The target is a PqqD family protein from an unclassified Brevibacterium.

Target sequence: MPRKKDSSPKVHVVDTEYGQVLLNEADGAYLHLNATAALIKSRLDAGDDTDAIVRALVDEYDVDADTARRDVEAFCRALDEKGLR

Starting nanobody, numbered sequentially along the chain: QVQLVESGGGLVQAGDSLRVSCAGSGFTFRSYDMGWFRQAPGKEREFVASIDGYGNPYYADSVRGRFTISRDNAESMMYLQMNSLKPEDTAVYYCAAADTPFFIPTRAEEYAYWGQGTQVTVSS

Structure prediction before any mutation:
Amino acid sequence: MPRKKDSSPKVHVVDTEYGQVLLNEADGAYLHLNATAALIKSRLDAGDDTDAIVRALVDEYDVDADTARRDVEAFCRALDEKGLR
Amino acid sequence: QVQLVESGGGLVQAGDSLRVSCAGSGFTFRSYDMGWFRQAPGKEREFVASIDGYGNPYYADSVRGRFTISRDNAESMMYLQMNSLKPEDTAVYYCAAADTPFFIPTRAEEYAYWGQGTQVTVSS
């Protein structure tokens, strides 16, 4: 019998001048994203795909697209491991 | 083998500026968040500033507006420009590297690699 996901943990996002603070409602965990991770998270939440996020990083920072893509993919894995998406 | 080597410490007067540097080797420098900590005699190591691989800085409240952290990934260098120095800034300053690139690493436990430190002394 396949098991349907009842709900995802709700994660609140609070923008700061230096990044974002993530608050996981389920356990009250408090994580402070740096500015680069905050940019990636914001665009993920807006529904952007990886290509769009990579372009945003390349436009904002002095970074090549391959490096930016690796960073985006690594961040997505980190979010998955922590249950934050 | 990972190495972090600080330089540029010295004796200065209150109100002066000083720039300390950190040279990294043996790891992919741009992939690490870098940080500065300081330790005054008889005190615990204190977070000063960090900078992510993209150059975004974060500062402890006690130094915000006076200190500027920067990095040069091509040269594997990190810098701390310290302006308006006070006697309470006197400490050994340590360079450190964290392998947690997405979160602001303000605790010493989050840093895997450390330099030997450089002494900064600010006299009144």
């Amino acid at each position: 019998m396949p098991r349907k996901k009842d709900s995802s943990p709700k994660v609140h996002v609070v923008d700061t001048e230096y990044g974002q603070v993530l608050l996981n409602e389920a356990d009250g965990a408090y994580l402070h994203l740096n500015a680069t991770a905050a940019l990636i998270k914001s665009r993920l939440d807006a529904g952007d795909d990886t290509d769009a996020i990579v372009r945003a990083l390349v436009d904002e920072y002095d970074v090549d697209a391959d490096t930016a893509r690796r960073d985006v993919e690594a961040f997505c894995r980190a979010l998955d491991e922590k249950g934050l998406r | 083998q990972v190495q972090l080597v600080e330089s540029g410490g010295g004796l200065v007067q209150a109100g002066d500026s000083l720039r300390v540097s950190c040279a990294g080797s043996g790891f992919t420098f741009r992939s690490y968040d870098m940080g500065w900590f300081r330790q005054a005699p008889g005190k615990e190591r204190e977070f000063v500033a960090s900078i992510d691989g993209y150059g975004n800085p974060y500062y402890a409240d006690s130094v915000r507006g006076r200190f500027t952290i920067s990095r040069d990934n091509a040269e594997s260098m990190m810098y701390l420009q310290m302006n308006s120095l006070k006697p309470e800034d006197t400490a050994v300053y340590y360079c450190a590297a964290a392998d947690t690139p997405f979160f602001i690493p303000t605790r010493a436990e989050e840093y895997a690699y450390w330099g030997q430190g450089t002494q900064v002394t600010v006299s009144s």

All structures and outcomes here are computed predictions, and none has been measured.

The first round puts alanine in place of Pro57 and lysine in place of Tyr58 in the binder's CDR2. The proline grazes the target's Tyr18, while the tyrosine rests against Tyr18 and His32. The pair is expected to weaken binding, so the starting design remains the parent. Ala57 still grazes Tyr18, and Lys58 hydrogen-bonds to His32 but leaves Tyr18, possibly a poor trade.

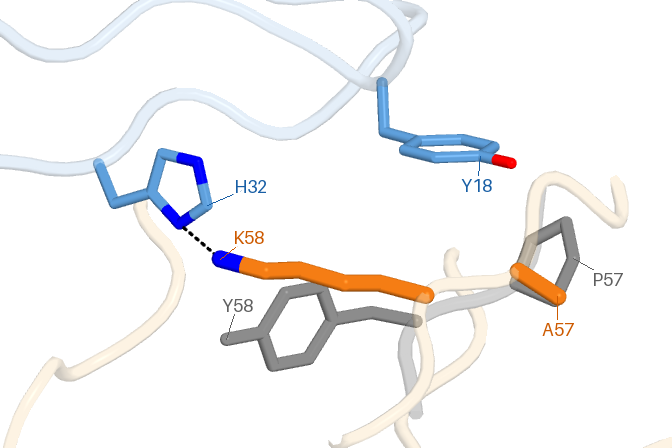
Lysine in place of Tyr58 and alanine in place of Pro57 near the target's Tyr18 and His32, with old side chains gray, new ones orange and target residues blue. Throughout, dashed lines are the polar contacts of just the one model drawn; some don't hold up in repeat predictions, and the text doesn't count them.

Next come arginine in place of Tyr54 in CDR2 and, in CDR3, tyrosine in place of Phe102, leucine in place of Phe103 and asparagine in place of Glu110. Tyr54 lies against the target's Thr36, Tyr61 and Val63 and hydrogen-bonds to Asp71. Phe102 meets helical Ala37, Ala74, Phe75 and Ala78, Phe103 meets Leu31, Leu33 and Lys82, and Glu110 has no lasting contact. The computed call is strongly unfavorable. No reliable pose emerges, so blame cannot be assigned.

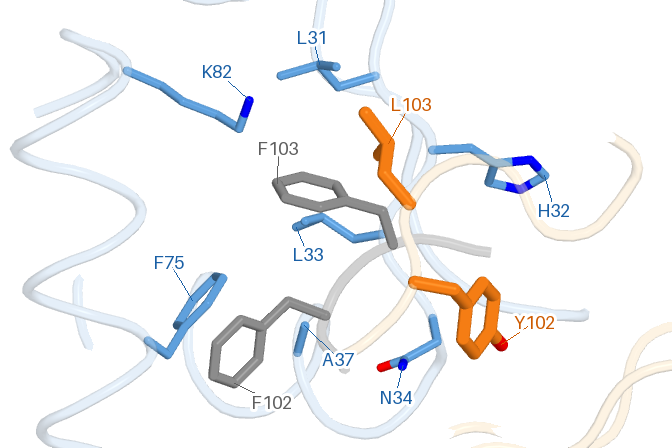
Tyrosine in place of Phe102 and leucine in place of Phe103, laid onto the parent's pose near the target's Leu31, Leu33 and Phe75.

Round three combines glycine in place of Arg30, phenylalanine in place of Tyr54, serine in place of Asn56 and tyrosine in place of Phe102. Arg30, in CDR1, forms a salt bridge with the target's Asp71, and Asn56 hydrogen-bonds to Thr36 and Tyr61. Predicted binding gets much worse. The placement is uncertain, but removing the groups that bond to Asp71 may contribute.

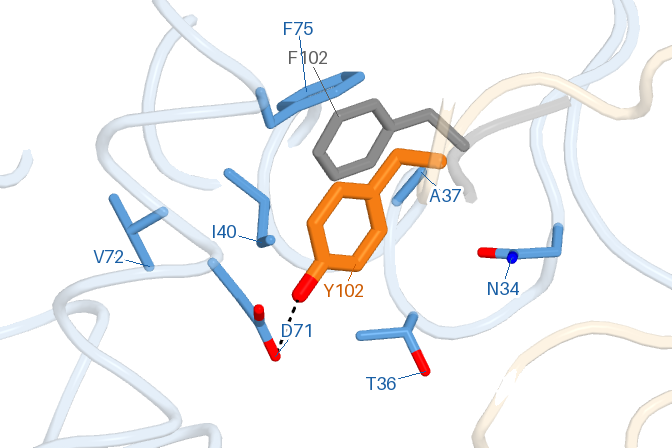
Tyrosine in place of Phe102 near the target's Ala37, Ile40 and Phe75.

Round four pairs alanine in place of Pro101 with tyrosine in place of Phe102, both positions that hydrogen-bond through their backbone to the target's Asn34. Compared with the parent, this produces looser predicted binding. The backbone bonds survive, and Tyr102 adds a bond to the backbone of Ala74 but leaves Ala37. A hydroxyl may suit this nonpolar patch poorly, or the loop may miss proline's rigidity.

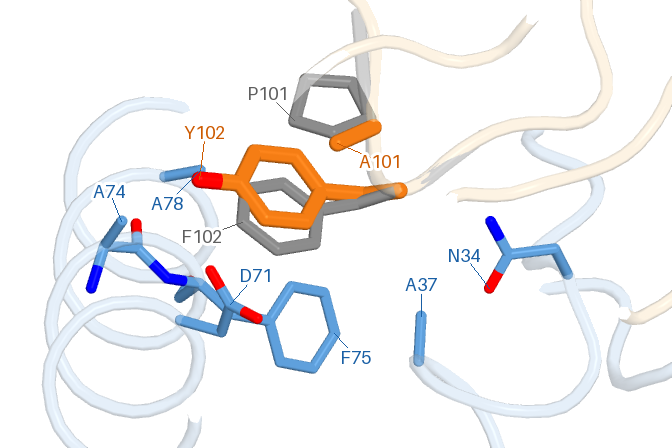
Tyrosine in place of Phe102 and alanine in place of Pro101 near the target's Asn34, Ala37 and Ala74.

Round five introduces glutamine in place of Arg30, asparagine in place of Asp33, valine in place of Pro57 and tryptophan in place of Tyr58. Arg30 touches the target's Thr67 as well as Asp71, Asp33 skims Asn34, and the CDR2 pair faces Tyr18. The set is expected to weaken binding. Gln30 touches Val63 and Thr67 but cannot form the salt bridge, and Trp58 keeps Tyr18 without His32. A new bond from the binder's Ser31 to Asp71 apparently does not compensate.

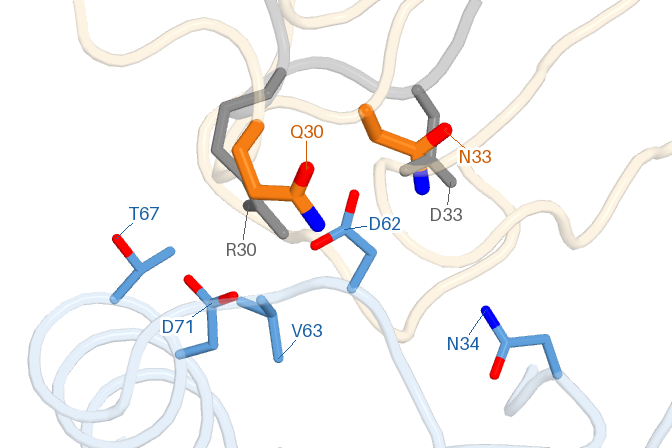
Glutamine in place of Arg30 and asparagine in place of Asp33 near the target's Asn34, Thr67 and Asp71.

Round six tries phenylalanine in place of Arg30, threonine in place of Pro101, isoleucine in place of Phe103 and threonine in place of Ile104. The last two positions cover the target's strand, where Ile104 pairs backbones with His32 and touches Leu33 and Asn34. The predicted effect is strongly unfavorable. No dependable pose is found, though losing both the salt bridge and nonpolar bulk is a plausible cause.

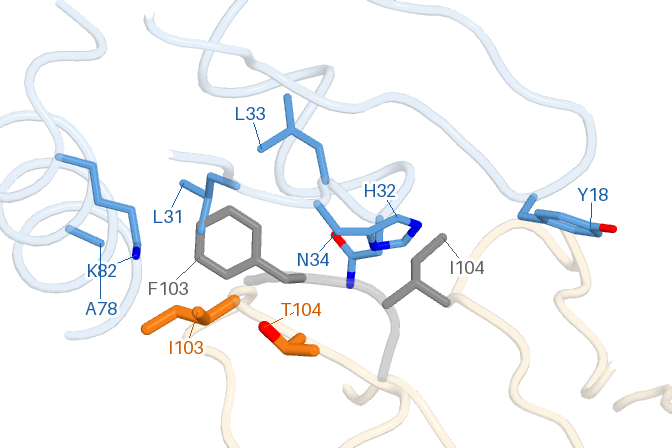
Isoleucine in place of Phe103 and threonine in place of Ile104 near the target's Leu31, His32 and Leu33.

Round seven has glutamate in place of Tyr54, the hydrogen-bond donor to the target's Asp71, and valine in place of Tyr58, beside Tyr18 and His32. Here modelled binding gets worse. Val58 retains His32, but Glu54 only brushes Ala35 and the target's Tyr61, and the binder's Arg30 loses its salt bridge. A carboxylate probably fits badly where a ring lay next to an acid.

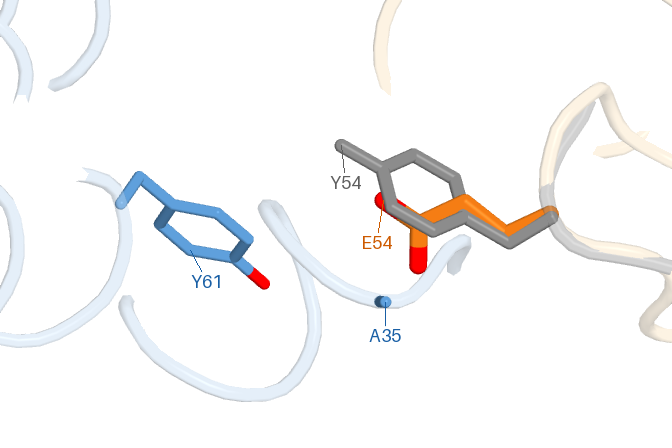
Glutamate in place of Tyr54 near the target's Ala35 and Tyr61, with the old binder laid onto the new pose.

Round eight enlarges two rings, with tryptophan in place of Tyr54, by the target's Tyr61 and Val63, and tyrosine in place of Phe102, by Phe75. Against the parent, this produces far looser predicted binding. The binder cannot be placed with confidence. The drop exceeds that of round four, which shares Tyr102, hinting that position 54 tolerates tryptophan poorly.

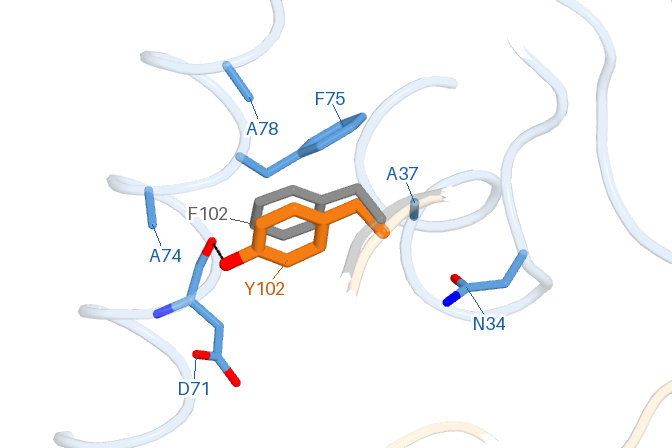
Tyrosine in place of Phe102 near the target's Ala37, Ala74 and Phe75.

Round nine brings aspartate in place of Asn56, aspartate in place of Thr100, leucine in place of Pro101 and leucine in place of Pro105. Asn56 bonds to the target's Thr36 and Tyr61 and Pro101 to Asn34, while the others make no stable contact. These edits are expected to improve binding, and all pass into the new parent. Asp56 preserves the hydrogen bonds, and Leu101 keeps its backbone bond while reaching Asp71. Replacing the prolines may let CDR3 settle better, but no edit is tested alone.

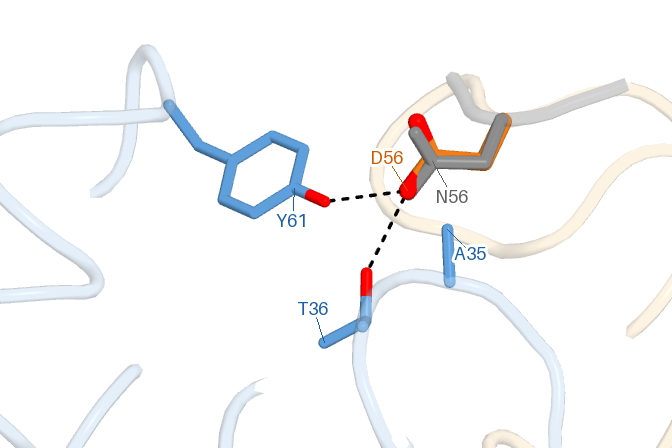
Aspartate in place of Asn56 near the target's Ala35, Thr36 and Tyr61.

Round ten places arginine in place of Ser31, which has no persistent contact, and serine in place of Asp52, which bonds to the target's Asn34. The computed call is favorable, and both edits are carried forward. Ser52 only skims Asn34, but Arg31 forms a salt bridge with Asp71. Adding a positive charge and removing a negative one plausibly suits this acidic surface.

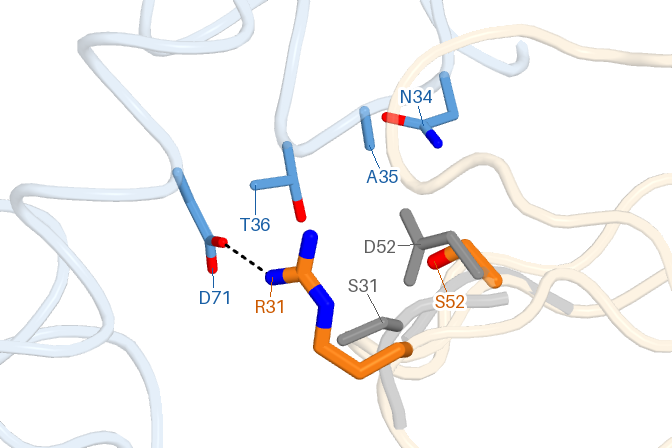
Serine in place of Asp52 and arginine in place of Ser31 near the target's Asn34 and Asp71.

Round eleven tests phenylalanine in place of Ser52, near the target's Asn34, and asparagine in place of Asp56, which bonds to Thr36. Predicted binding stays about where it was, and the parent is retained. Phe52 leans on Asn34 and Asn56 bonds to Thr36 and Tyr61, while the binder's Tyr59 loses its contact with Tyr18. Gains and losses may cancel.

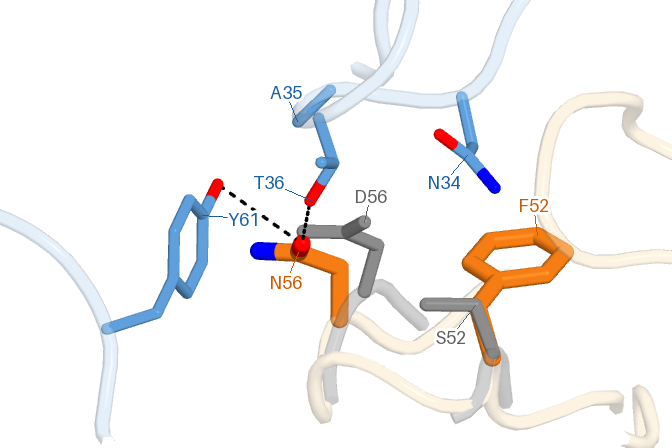
Asparagine in place of Asp56 and phenylalanine in place of Ser52 near the target's Asn34, Thr36 and Tyr61.

Round twelve uses isoleucine in place of Tyr54, which spans the target's Thr36, Tyr61, Val63 and Asp71, and methionine in place of Tyr58, against Tyr18 and His32. Relative to the parent, this produces much looser modelled binding. Ile54 touches only Thr36 and Met58 only Tyr18. A short, branched side chain seemingly cannot match the reach of Tyr54.

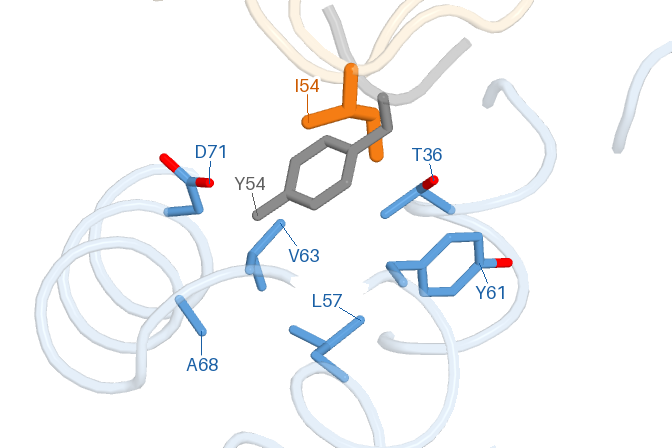
Isoleucine in place of Tyr54 near the target's Thr36, Tyr61, Val63 and Asp71.

Round thirteen sets glutamate in place of Phe102, now against the target's Ala37, Asp71, Ala74 and Phe75, and tyrosine in place of Phe103, against Leu31, Leu33 and Ala78. The pair is expected to weaken binding greatly. Tyr103 exchanges Leu33 for Phe75. Glu102 keeps the backbone pairing but brings negative charge close to Asp71 in a largely nonpolar site, the likelier problem.

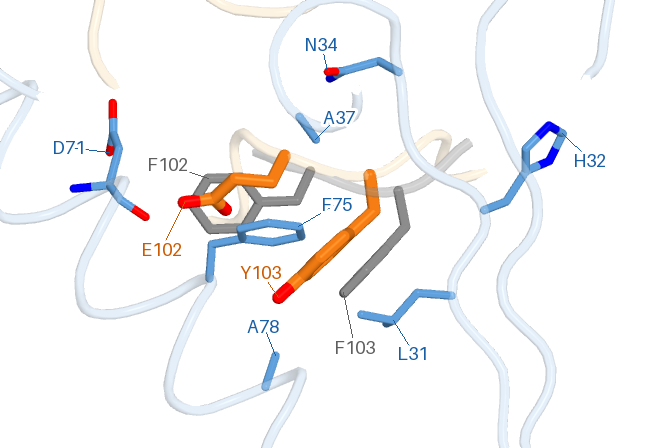
Glutamate in place of Phe102 and tyrosine in place of Phe103 near the target's Leu31, Asp71 and Phe75.

Round fourteen takes arginine in place of Tyr59, which rests on the target's Tyr18, and serine in place of Ile104, which covers His32, Leu33 and Asn34. The prediction is unfavorable. Arg59 scarcely reaches Tyr18, and Ser104 keeps only the backbone bond to His32, suggesting that strand pairing needs support from side-chain packing.

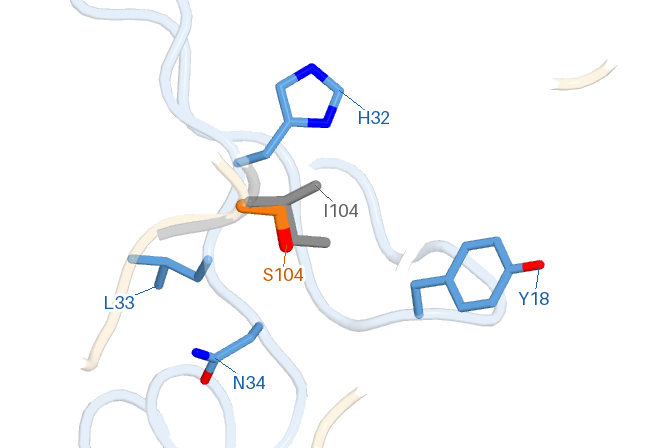
Serine in place of Ile104 near the target's His32, Leu33 and Asn34.

Round fifteen joins valine in place of Tyr58, against the target's Tyr18 and His32, with tyrosine in place of Phe103, against Leu31, Leu33 and Ala78. This time predicted binding gets better, and the variant becomes the parent. Val58 keeps Tyr18, Tyr103 keeps both leucines, and the binder's Ile104 now reaches Tyr18, although its framework Asp61 nears the like-charged Glu17. These contacts do not clearly explain the gain. Both edits appeared in earlier losses, which points to their partners there, Glu54 and Glu102.

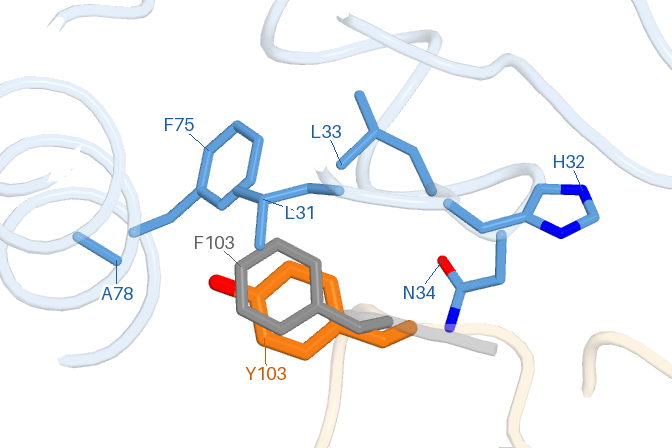
Tyrosine in place of Phe103 near the target's Leu31, Leu33 and Ala78.

Round sixteen offers isoleucine in place of Val58, on the target's Tyr18, and phenylalanine in place of Leu101, whose backbone bonds to Asn34. Compared with the parent, this produces far looser predicted binding. No trustworthy pose remains. Since position 58 has accommodated tyrosine, crowding at 101 seems more likely, though this is untested.

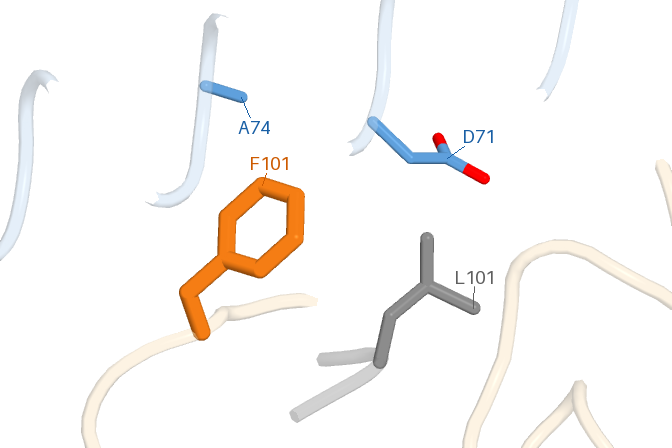
Phenylalanine in place of Leu101, laid onto the parent's pose near the target's Asp71 and Ala74.

Round seventeen puts phenylalanine in place of Tyr54, whose hydroxyl bonds to the target's Asp71, and arginine in place of Tyr59, on Tyr18. The edits are expected to weaken binding. Phe54 keeps Thr36 and Tyr61 but loses Val63 and Asp71, and Arg59 again only grazes Tyr18. The missing hydroxyl probably matters, but either edit could be responsible.

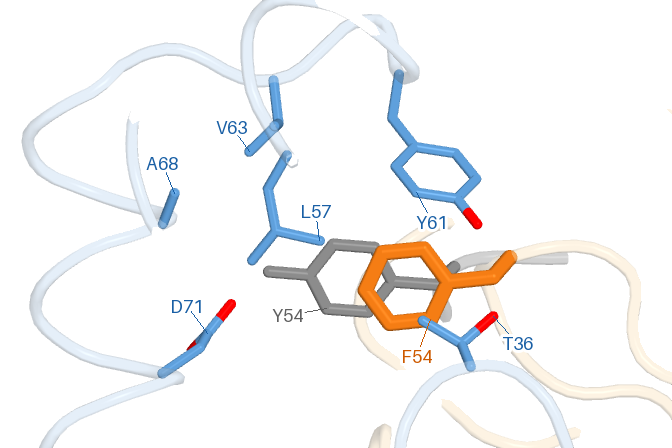
Phenylalanine in place of Tyr54 near the target's Thr36, Tyr61, Val63 and Asp71.

The best design is that of round fifteen, which carries Arg31, Ser52, Asp56, Val58, Asp100, Leu101, Tyr103 and Leu105. It has a confidently modelled interface and is predicted to bind far better than the start.

Final sequence: QVQLVESGGGLVQAGDSLRVSCAGSGFTFRRYDMGWFRQAPGKEREFVASISGYGDPVYADSVRGRFTISRDNAESMMYLQMNSLKPEDTAVYYCAAADDLFYILTRAEEYAYWGQGTQVTVSS

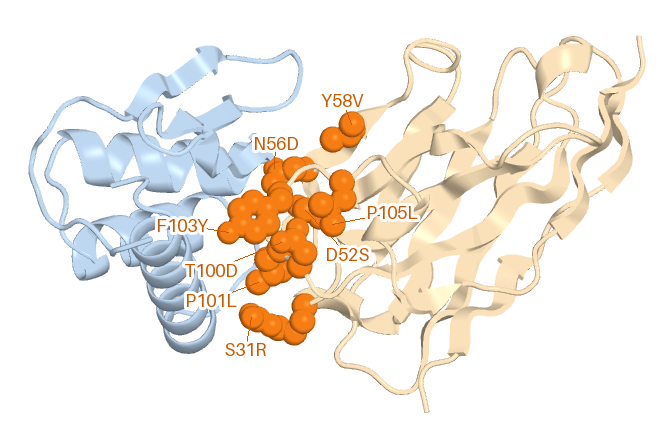
The final complex, with the target pale blue, the binder pale orange and side chains that differ from the start as orange spheres.

The predictions favor a CDR3 whose backbone pairs with the target's His32 and Asn34, supported by leucine at binder position 101, phenylalanine at 102 against Ala37 and Phe75, an aromatic ring at 103 over Leu31 and Leu33, and isoleucine at 104. Around the target's Asp71, they favor arginines at 30 and 31 and tyrosine at 54, which offers both a ring and a hydroxyl. Aspartate or asparagine at 56 serves the target's Thr36, while Val58 and Tyr59 cover Tyr18.

Because the edits always come in groups, what to avoid is inferred from combinations. The predictions disfavor acidic side chains at 54 or 102, small polar ones at 104, arginine at 59 and probably a ring at 101. Every variant that replaces Arg30, Tyr54 or Phe102 is predicted to bind worse than its parent.